# An antibody Fv against a BolA family transcriptional regulator

The starting design was an antibody Fv that lay across the helices and adjoining loops of a BolA family transcriptional regulator from Pseudomonadota. All structures and changes in binding described here were computed, not measured.

Target sequence: MIDPEQIKGWIAESLACDHVQVDGDGHHFEAVIVSPAFRGKSRVQQHQLVYAALGERMRADIHALSMKTFTPEDWQQAGRG

Starting design: VH: QVQLVQSGAEVKKPGSSVKVSCKASGGTFSFNLMSWVRQAPGQGLEWMGWIIPIWDLTNYAQKFQGRVIITADESSNTAYMELNSLKSEDTAVYYCAKKVYLNYPSSSKKKSFSDFIWGQGTMVTVSS VL: DIVLTQTPLSLPVSLGDQASISCRSSQSAVTSNGNTFLHWYLQKPGQSPKLLIYKVSNRASGVPDRFSGSGSGTDFTLKISRVEAEDLGVYFCSQLTYAPMYTFGAGTKLELK

Numbering is sequential along each chain. Antibody residues are labelled heavy or light, and all others belong to the target.

In CDR-H2, heavy Trp50, Ile52, Trp55 and Leu57 covered the target's helical surface from Gln45 to Ala52. In CDR-H1, heavy Thr28 and Phe31 met target Glu56 and Arg59. CDR-H3 reached target Trp10, Glu13 and Ser14, as well as Ala53 and Arg57. The light chain rested along the stretch from target Ala12 to Asp18, and against Pro36 and Ala37.

## 1. CDR-H3 and CDR-L2

Heavy Y101F + light K55R ranked about level with the starting design, which remained the parent sequence. Heavy Tyr101 had hydrogen-bonded to the backbone of target Ala52 and Ala53. Phenylalanine, lacking the hydroxyl, lay against target Leu54, Gly55 and Arg57, and this packing may have offset the lost bonds. Light Lys55 had only grazed target Glu13, and arginine found no lasting partner.

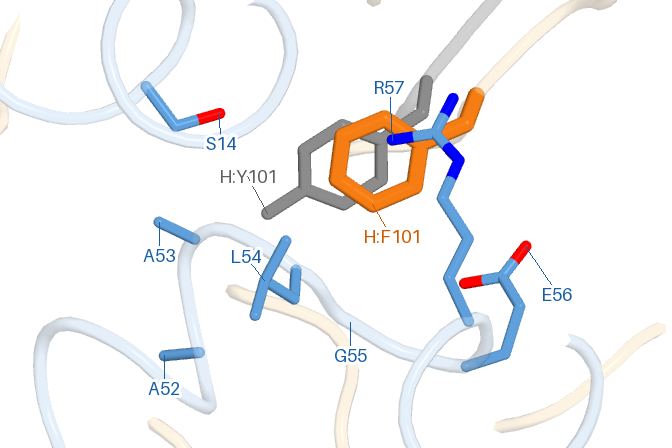
Heavy Y101F near target Ala52 to Arg57, with the old side chain gray, the new one orange and target residues blue. These views use one predicted model apiece and draw its polar contacts as dashes; the text counts only contacts that most of the models share.

## 2. CDR-H2 and CDR-L1

Heavy W55F + light S32G was favored by the calculation and became the parent sequence. Heavy Phe55 retained tryptophan's contacts with target Gln48 and Tyr51, so the smaller ring apparently sufficed. Light Gly32 gave up serine's hydrogen bond to the backbone of target Asp18, while neighboring light Asn33 gained a backbone-to-backbone bond with target Cys17. Glycine's flexibility may have allowed that pairing, though neither mutation was tested alone.

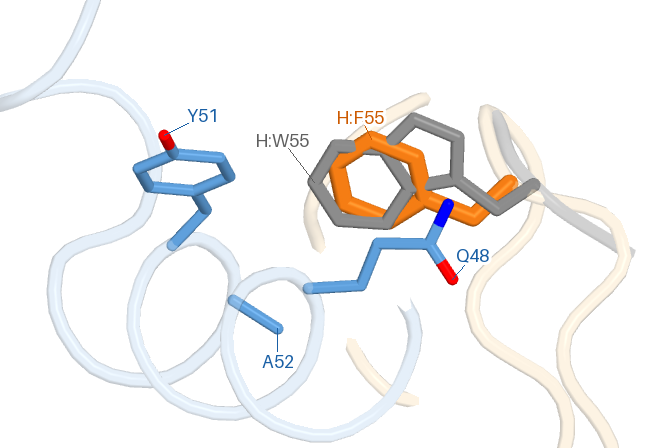
Heavy W55F beside target Gln48, Tyr51 and Ala52.

## 3. The three heavy-chain loops

Heavy F31Y + I54K + S112L scored above the parent sequence and was carried forward. Heavy Ser112 had by now only brushed target Trp10 and Glu13, whereas leucine settled against both, plausibly burying more nonpolar surface. Heavy Tyr31 kept phenylalanine's contacts with target Gly55 and Arg59, but not Tyr51. Heavy Lys54 lost isoleucine's marginal contact with target Arg59.

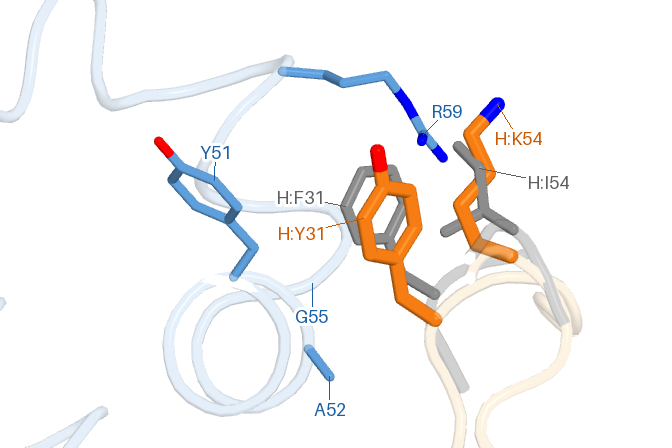
Heavy F31Y + I54K with target Tyr51, Ala52, Gly55 and Arg59.

## 4. Positive charges in CDR-H3

Heavy L112R + S114K ranked lower and was dropped. Heavy Arg112 surrendered leucine's packing on target Trp10 and Glu13 and sat near target Arg57, where like charges probably repelled. Heavy Lys114 gained a hydrogen bond to target Ser14, but light Lys55 lost a salt bridge to target Glu13, and light Asn35 lost a bond to the backbone of target Ala12.

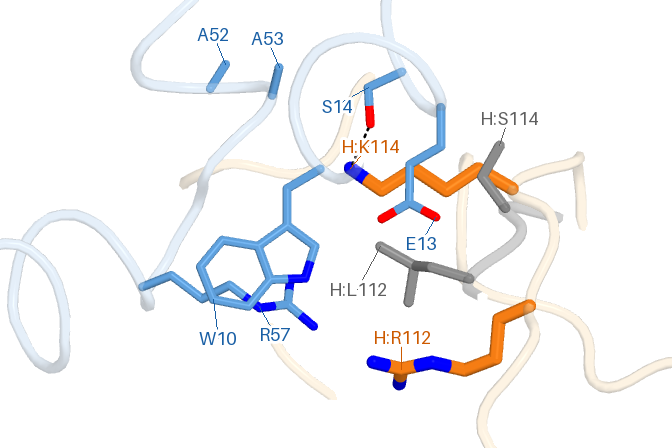
Heavy L112R + S114K with target Trp10, Glu13, Ser14 and Arg57.

## 5. Aromatic rings in CDR-H1 and CDR-H2

Heavy Y31F + F55W, which restored two starting residues, was disfavored and set aside. Heavy Phe31 stayed against target Gly55 but lost tyrosine's contact with Arg59. Heavy Trp55 met target Gln48 and Tyr51 just as phenylalanine had. Because heavy Phe31 had reached target Arg59 in earlier models, the contacts explained the decline only weakly.

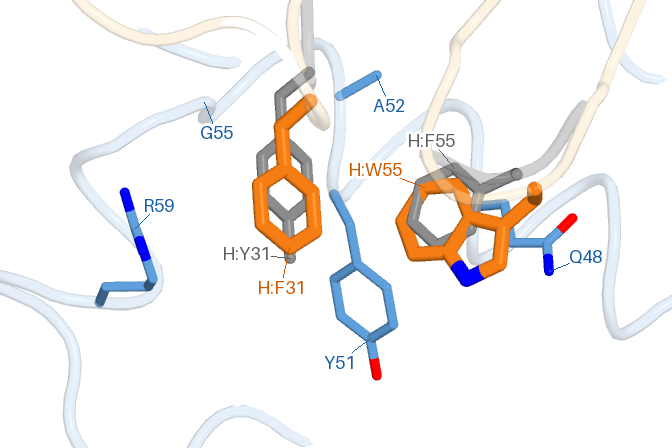
Heavy Y31F + F55W with target Gln48, Tyr51, Gly55 and Arg59.

## 6. CDR-H2, CDR-H3 and CDR-L3

Heavy D56G + N103D + light Y98H + A99D ranked higher, giving a new parent sequence. Two positions that had made little or no contact now formed salt bridges: heavy Asp103 with target Arg57, and light Asp99 with target Lys41. Charge complementarity was a likely contributor, although the four effects could not be separated. Light His98 preserved the contact with target Pro36, and heavy position 56 had no stable partner before or after.

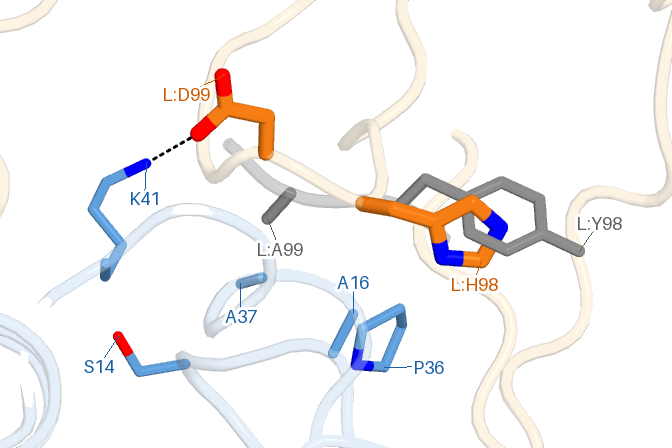
Light Y98H + A99D near target Pro36, Ala37 and Lys41.

## 7. CDR-H1 and CDR-H3

Heavy T28Q + Y101M left the ranking essentially unchanged and was not adopted. Heavy Tyr101 had made broad contacts, including hydrogen bonds to the backbone of target Trp10 and Ala53, while methionine only leaned on Trp10. Heavy Gln28 added a bond to the backbone of target Gly55. Either such gains compensated, or tyrosine contributed less than its contacts suggested.

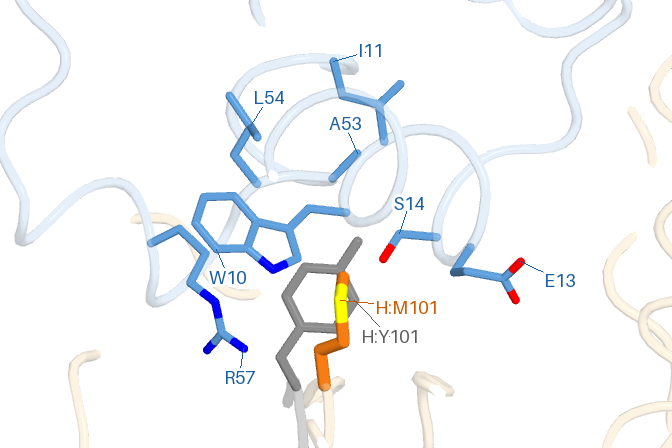
Heavy Y101M among target Trp10, Ser14, Ala53 and Leu54.

## 8. Paired mutations in CDR-H2 and CDR-L1

Heavy F55L + L57A + light G32A + N35F scored far below the parent sequence and was rejected. The complex could not be modelled reliably, so the new contacts were unknown. In the parent, heavy Phe55 and Leu57 had covered target Gln45, Gln48, Leu49 and Tyr51, and smaller side chains may have left that surface exposed. Phenylalanine also lacked the amide of light Asn35, which had bonded to the backbone of target Ala12.

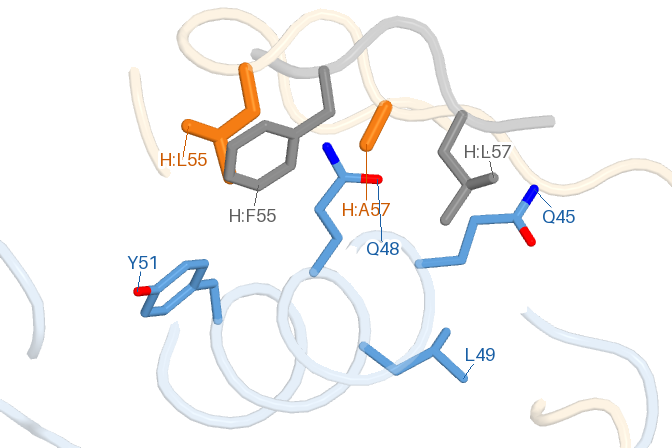
Heavy F55L + L57A with target Gln45, Gln48, Leu49 and Tyr51.

## 9. Smaller side chains in CDR-H1 and CDR-H2

With heavy T28S + F55L, the design ranked lower, and the parent sequence stood. Heavy Leu55 still touched target Gln48 but no longer reached Tyr51, suggesting that an aromatic ring suited this tyrosine better. Heavy Ser28 kept threonine's contact with target Glu56 but lost Arg59. Nearby, heavy Ile52 and Leu57 slipped off target Leu49 and Gln45, respectively.

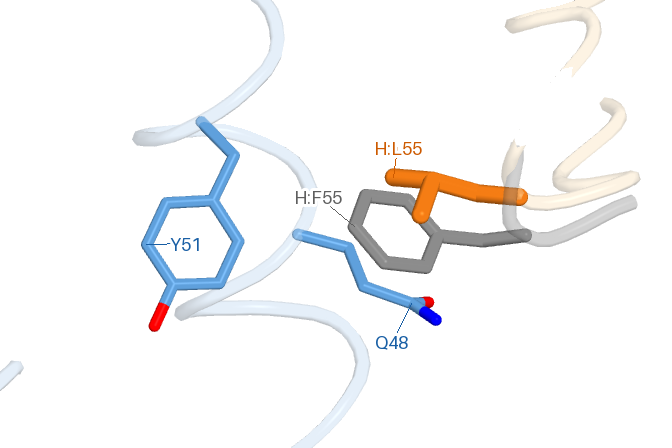
Heavy F55L beside target Gln48 and Tyr51.

## 10. CDR-H3 and CDR-L1

Heavy S114P + light G32L was disfavored by the calculation and discarded. Light Leu32 pressed against target Asp18, which glycine had scarcely touched, and heavy position 114 remained peripheral. Elsewhere, heavy Asn32 and Lys99 lost hydrogen bonds to target Glu56 and Ser14. Both mutations restricted backbone freedom and may have shifted how the loops sat.

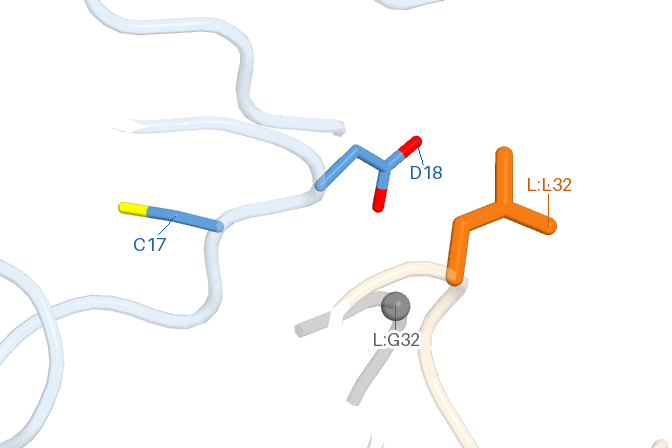
Light G32L beside target Cys17 and Asp18.

## 11. Neighbors in CDR-H3

Heavy Y101L + L102V scored above the parent sequence and replaced it. Heavy Leu101 gave up tyrosine's bonds to the backbone of target Trp10 and Ala53. It nestled against target Trp10, Glu13 and Arg57, and its own backbone bonded to Arg57. Heavy position 102 stayed out of steady contact, while light Asn35 gained a bond to target Glu13. Together with variants 1 and 7, this suggested that nonpolar packing at heavy position 101 could serve without a ring or hydroxyl.

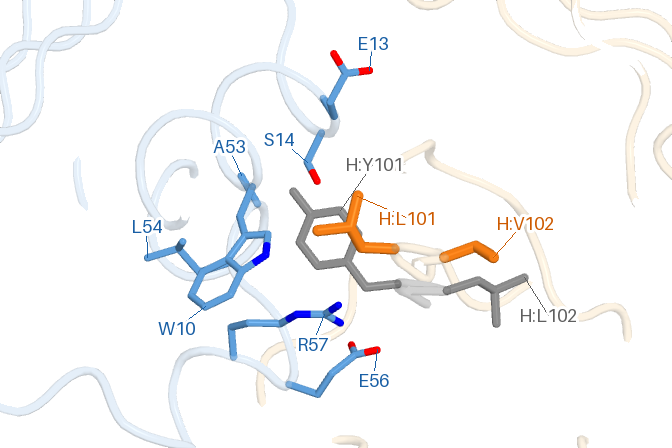
Heavy Y101L + L102V with target Trp10, Glu13, Ala53 and Arg57.

## 12. Charged residues in CDR-H3

Heavy K99N + D103E scored about the same, so the parent sequence was retained. Heavy Asp103 now made only slight contact with target Arg57, and the longer glutamate restored the salt bridge while also bonding to Trp10. Heavy Asn99, however, lost lysine's packing and hydrogen bond with target Ser14. Gain and loss may have cancelled.

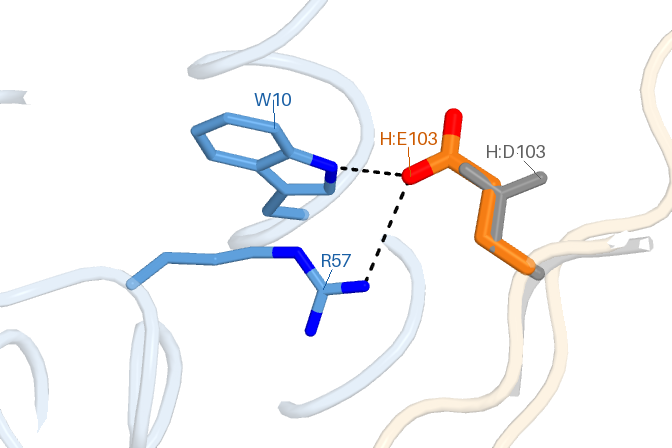
Heavy D103E with target Trp10 and Arg57.

## 13. Polar side chains in CDR-H2, CDR-H3 and CDR-L3

Heavy L57Q + F113N + light H98K was favored and became the parent sequence. Heavy Leu57 had rested on target Gln45 and Leu49. Glutamine stayed against Gln45 and hydrogen-bonded to its backbone and to Gln48, so an amide plausibly matched this polar end of the helix. Heavy Asn113 shed a faint contact with target Glu13. Light Lys98 remained on target Pro36 but lost a backbone bond to Ala37. No mutation could be credited individually.

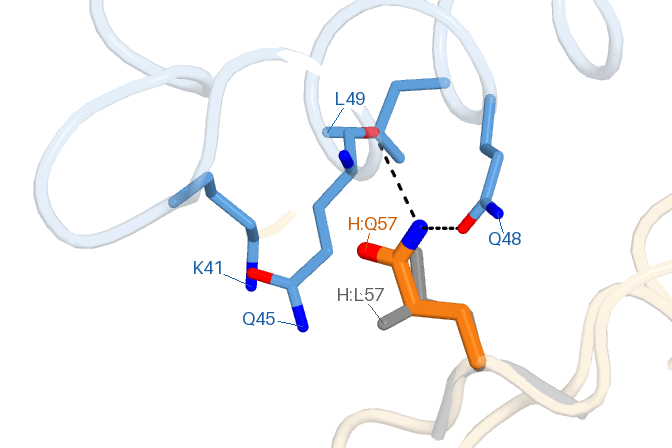
Heavy L57Q near target Gln45, Gln48 and Leu49.

## 14. CDR-H2, CDR-H3 and CDR-L1

Heavy F55L + D103E + light G32D ranked far lower and was not kept. No dependable model of the complex emerged, leaving the cause uncertain. Leucine at heavy position 55 had already lost target Tyr51 in variant 9, and light Asp32 could have been repelled by target Asp18. Heavy Glu103 seemed a less likely cause, having paired with target Arg57 in variant 12.

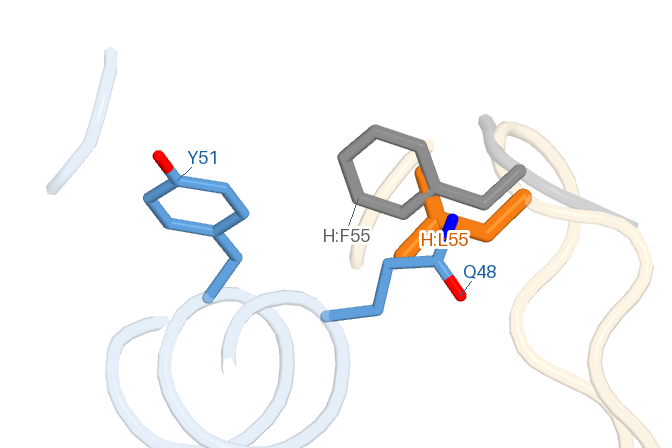
Heavy F55L with target Gln48 and Tyr51.

## 15. CDR-H1, CDR-H3 and CDR-L1

Heavy Y31M + L112K + light G32E was strongly disfavored, leaving the parent sequence in place. Heavy Met31 held only target Tyr51, losing tyrosine's contacts with Gly55, Met58 and Arg59. Heavy Lys112 merely skimmed target Trp10, where leucine had packed. Light Glu32 brought a negative charge close to target Asp18. Lost packing and repulsion probably acted together.

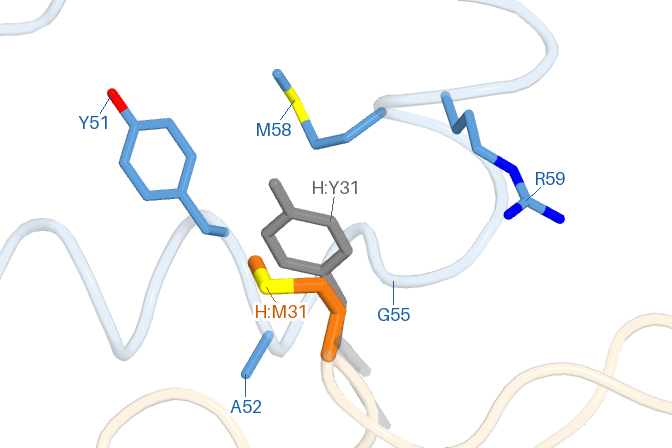
Heavy Y31M with target Tyr51, Gly55, Met58 and Arg59.

## The final design

Variant 13 was the best overall. It ranked far higher than the starting design, and its interface was predicted with confidence.

Final sequence: VH: QVQLVQSGAEVKKPGSSVKVSCKASGGTFSYNLMSWVRQAPGQGLEWMGWIIPKFGQTNYAQKFQGRVIITADESSNTAYMELNSLKSEDTAVYYCAKKVLVDYPSSSKKKLNSDFIWGQGTMVTVSS VL: DIVLTQTPLSLPVSLGDQASISCRSSQSAVTGNGNTFLHWYLQKPGQSPKLLIYKVSNRASGVPDRFSGSGSGTDFTLKISRVEAEDLGVYFCSQLTKDPMYTFGAGTKLELK

It carried heavy F31Y + I54K + W55F + D56G + L57Q + Y101L + L102V + N103D + S112L + F113N and light S32G + Y98K + A99D.

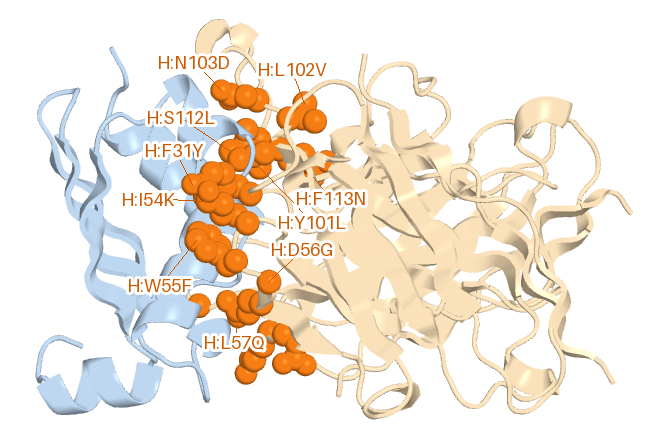
The final complex, with the target pale blue, the antibody pale orange and side chains that differ from the start as orange spheres.

## What the target wanted from a binder

Because every variant combined mutations, the preferences at single positions remained inferences. The predictions favored aromatic rings around target Tyr51: phenylalanine at heavy 55 and tyrosine at heavy 31. Beside them, heavy Trp50 and Ile52 covered target Leu49, and glutamine at heavy 57 suited target Gln45 and Gln48. Around target Trp10, the calculation favored nonpolar side chains, with leucine at heavy 101 and 112.

The favored designs also matched charges, placing an acid at heavy 103 opposite target Arg57 and light Lys55 opposite target Glu13. Light Asp99 could pair with target Lys41, though that bridge was absent from the final model. Heavy Lys99 and Ser114 and light Asn33 and Asn35 bonded to the target backbone between Ala12 and Cys17, and glycine was preferred at light 32.

The predictions disfavored variants with leucine at heavy 55, a positive charge at heavy 112, or a replacement for heavy Tyr31 or light Gly32, including acids at light 32 beside target Asp18.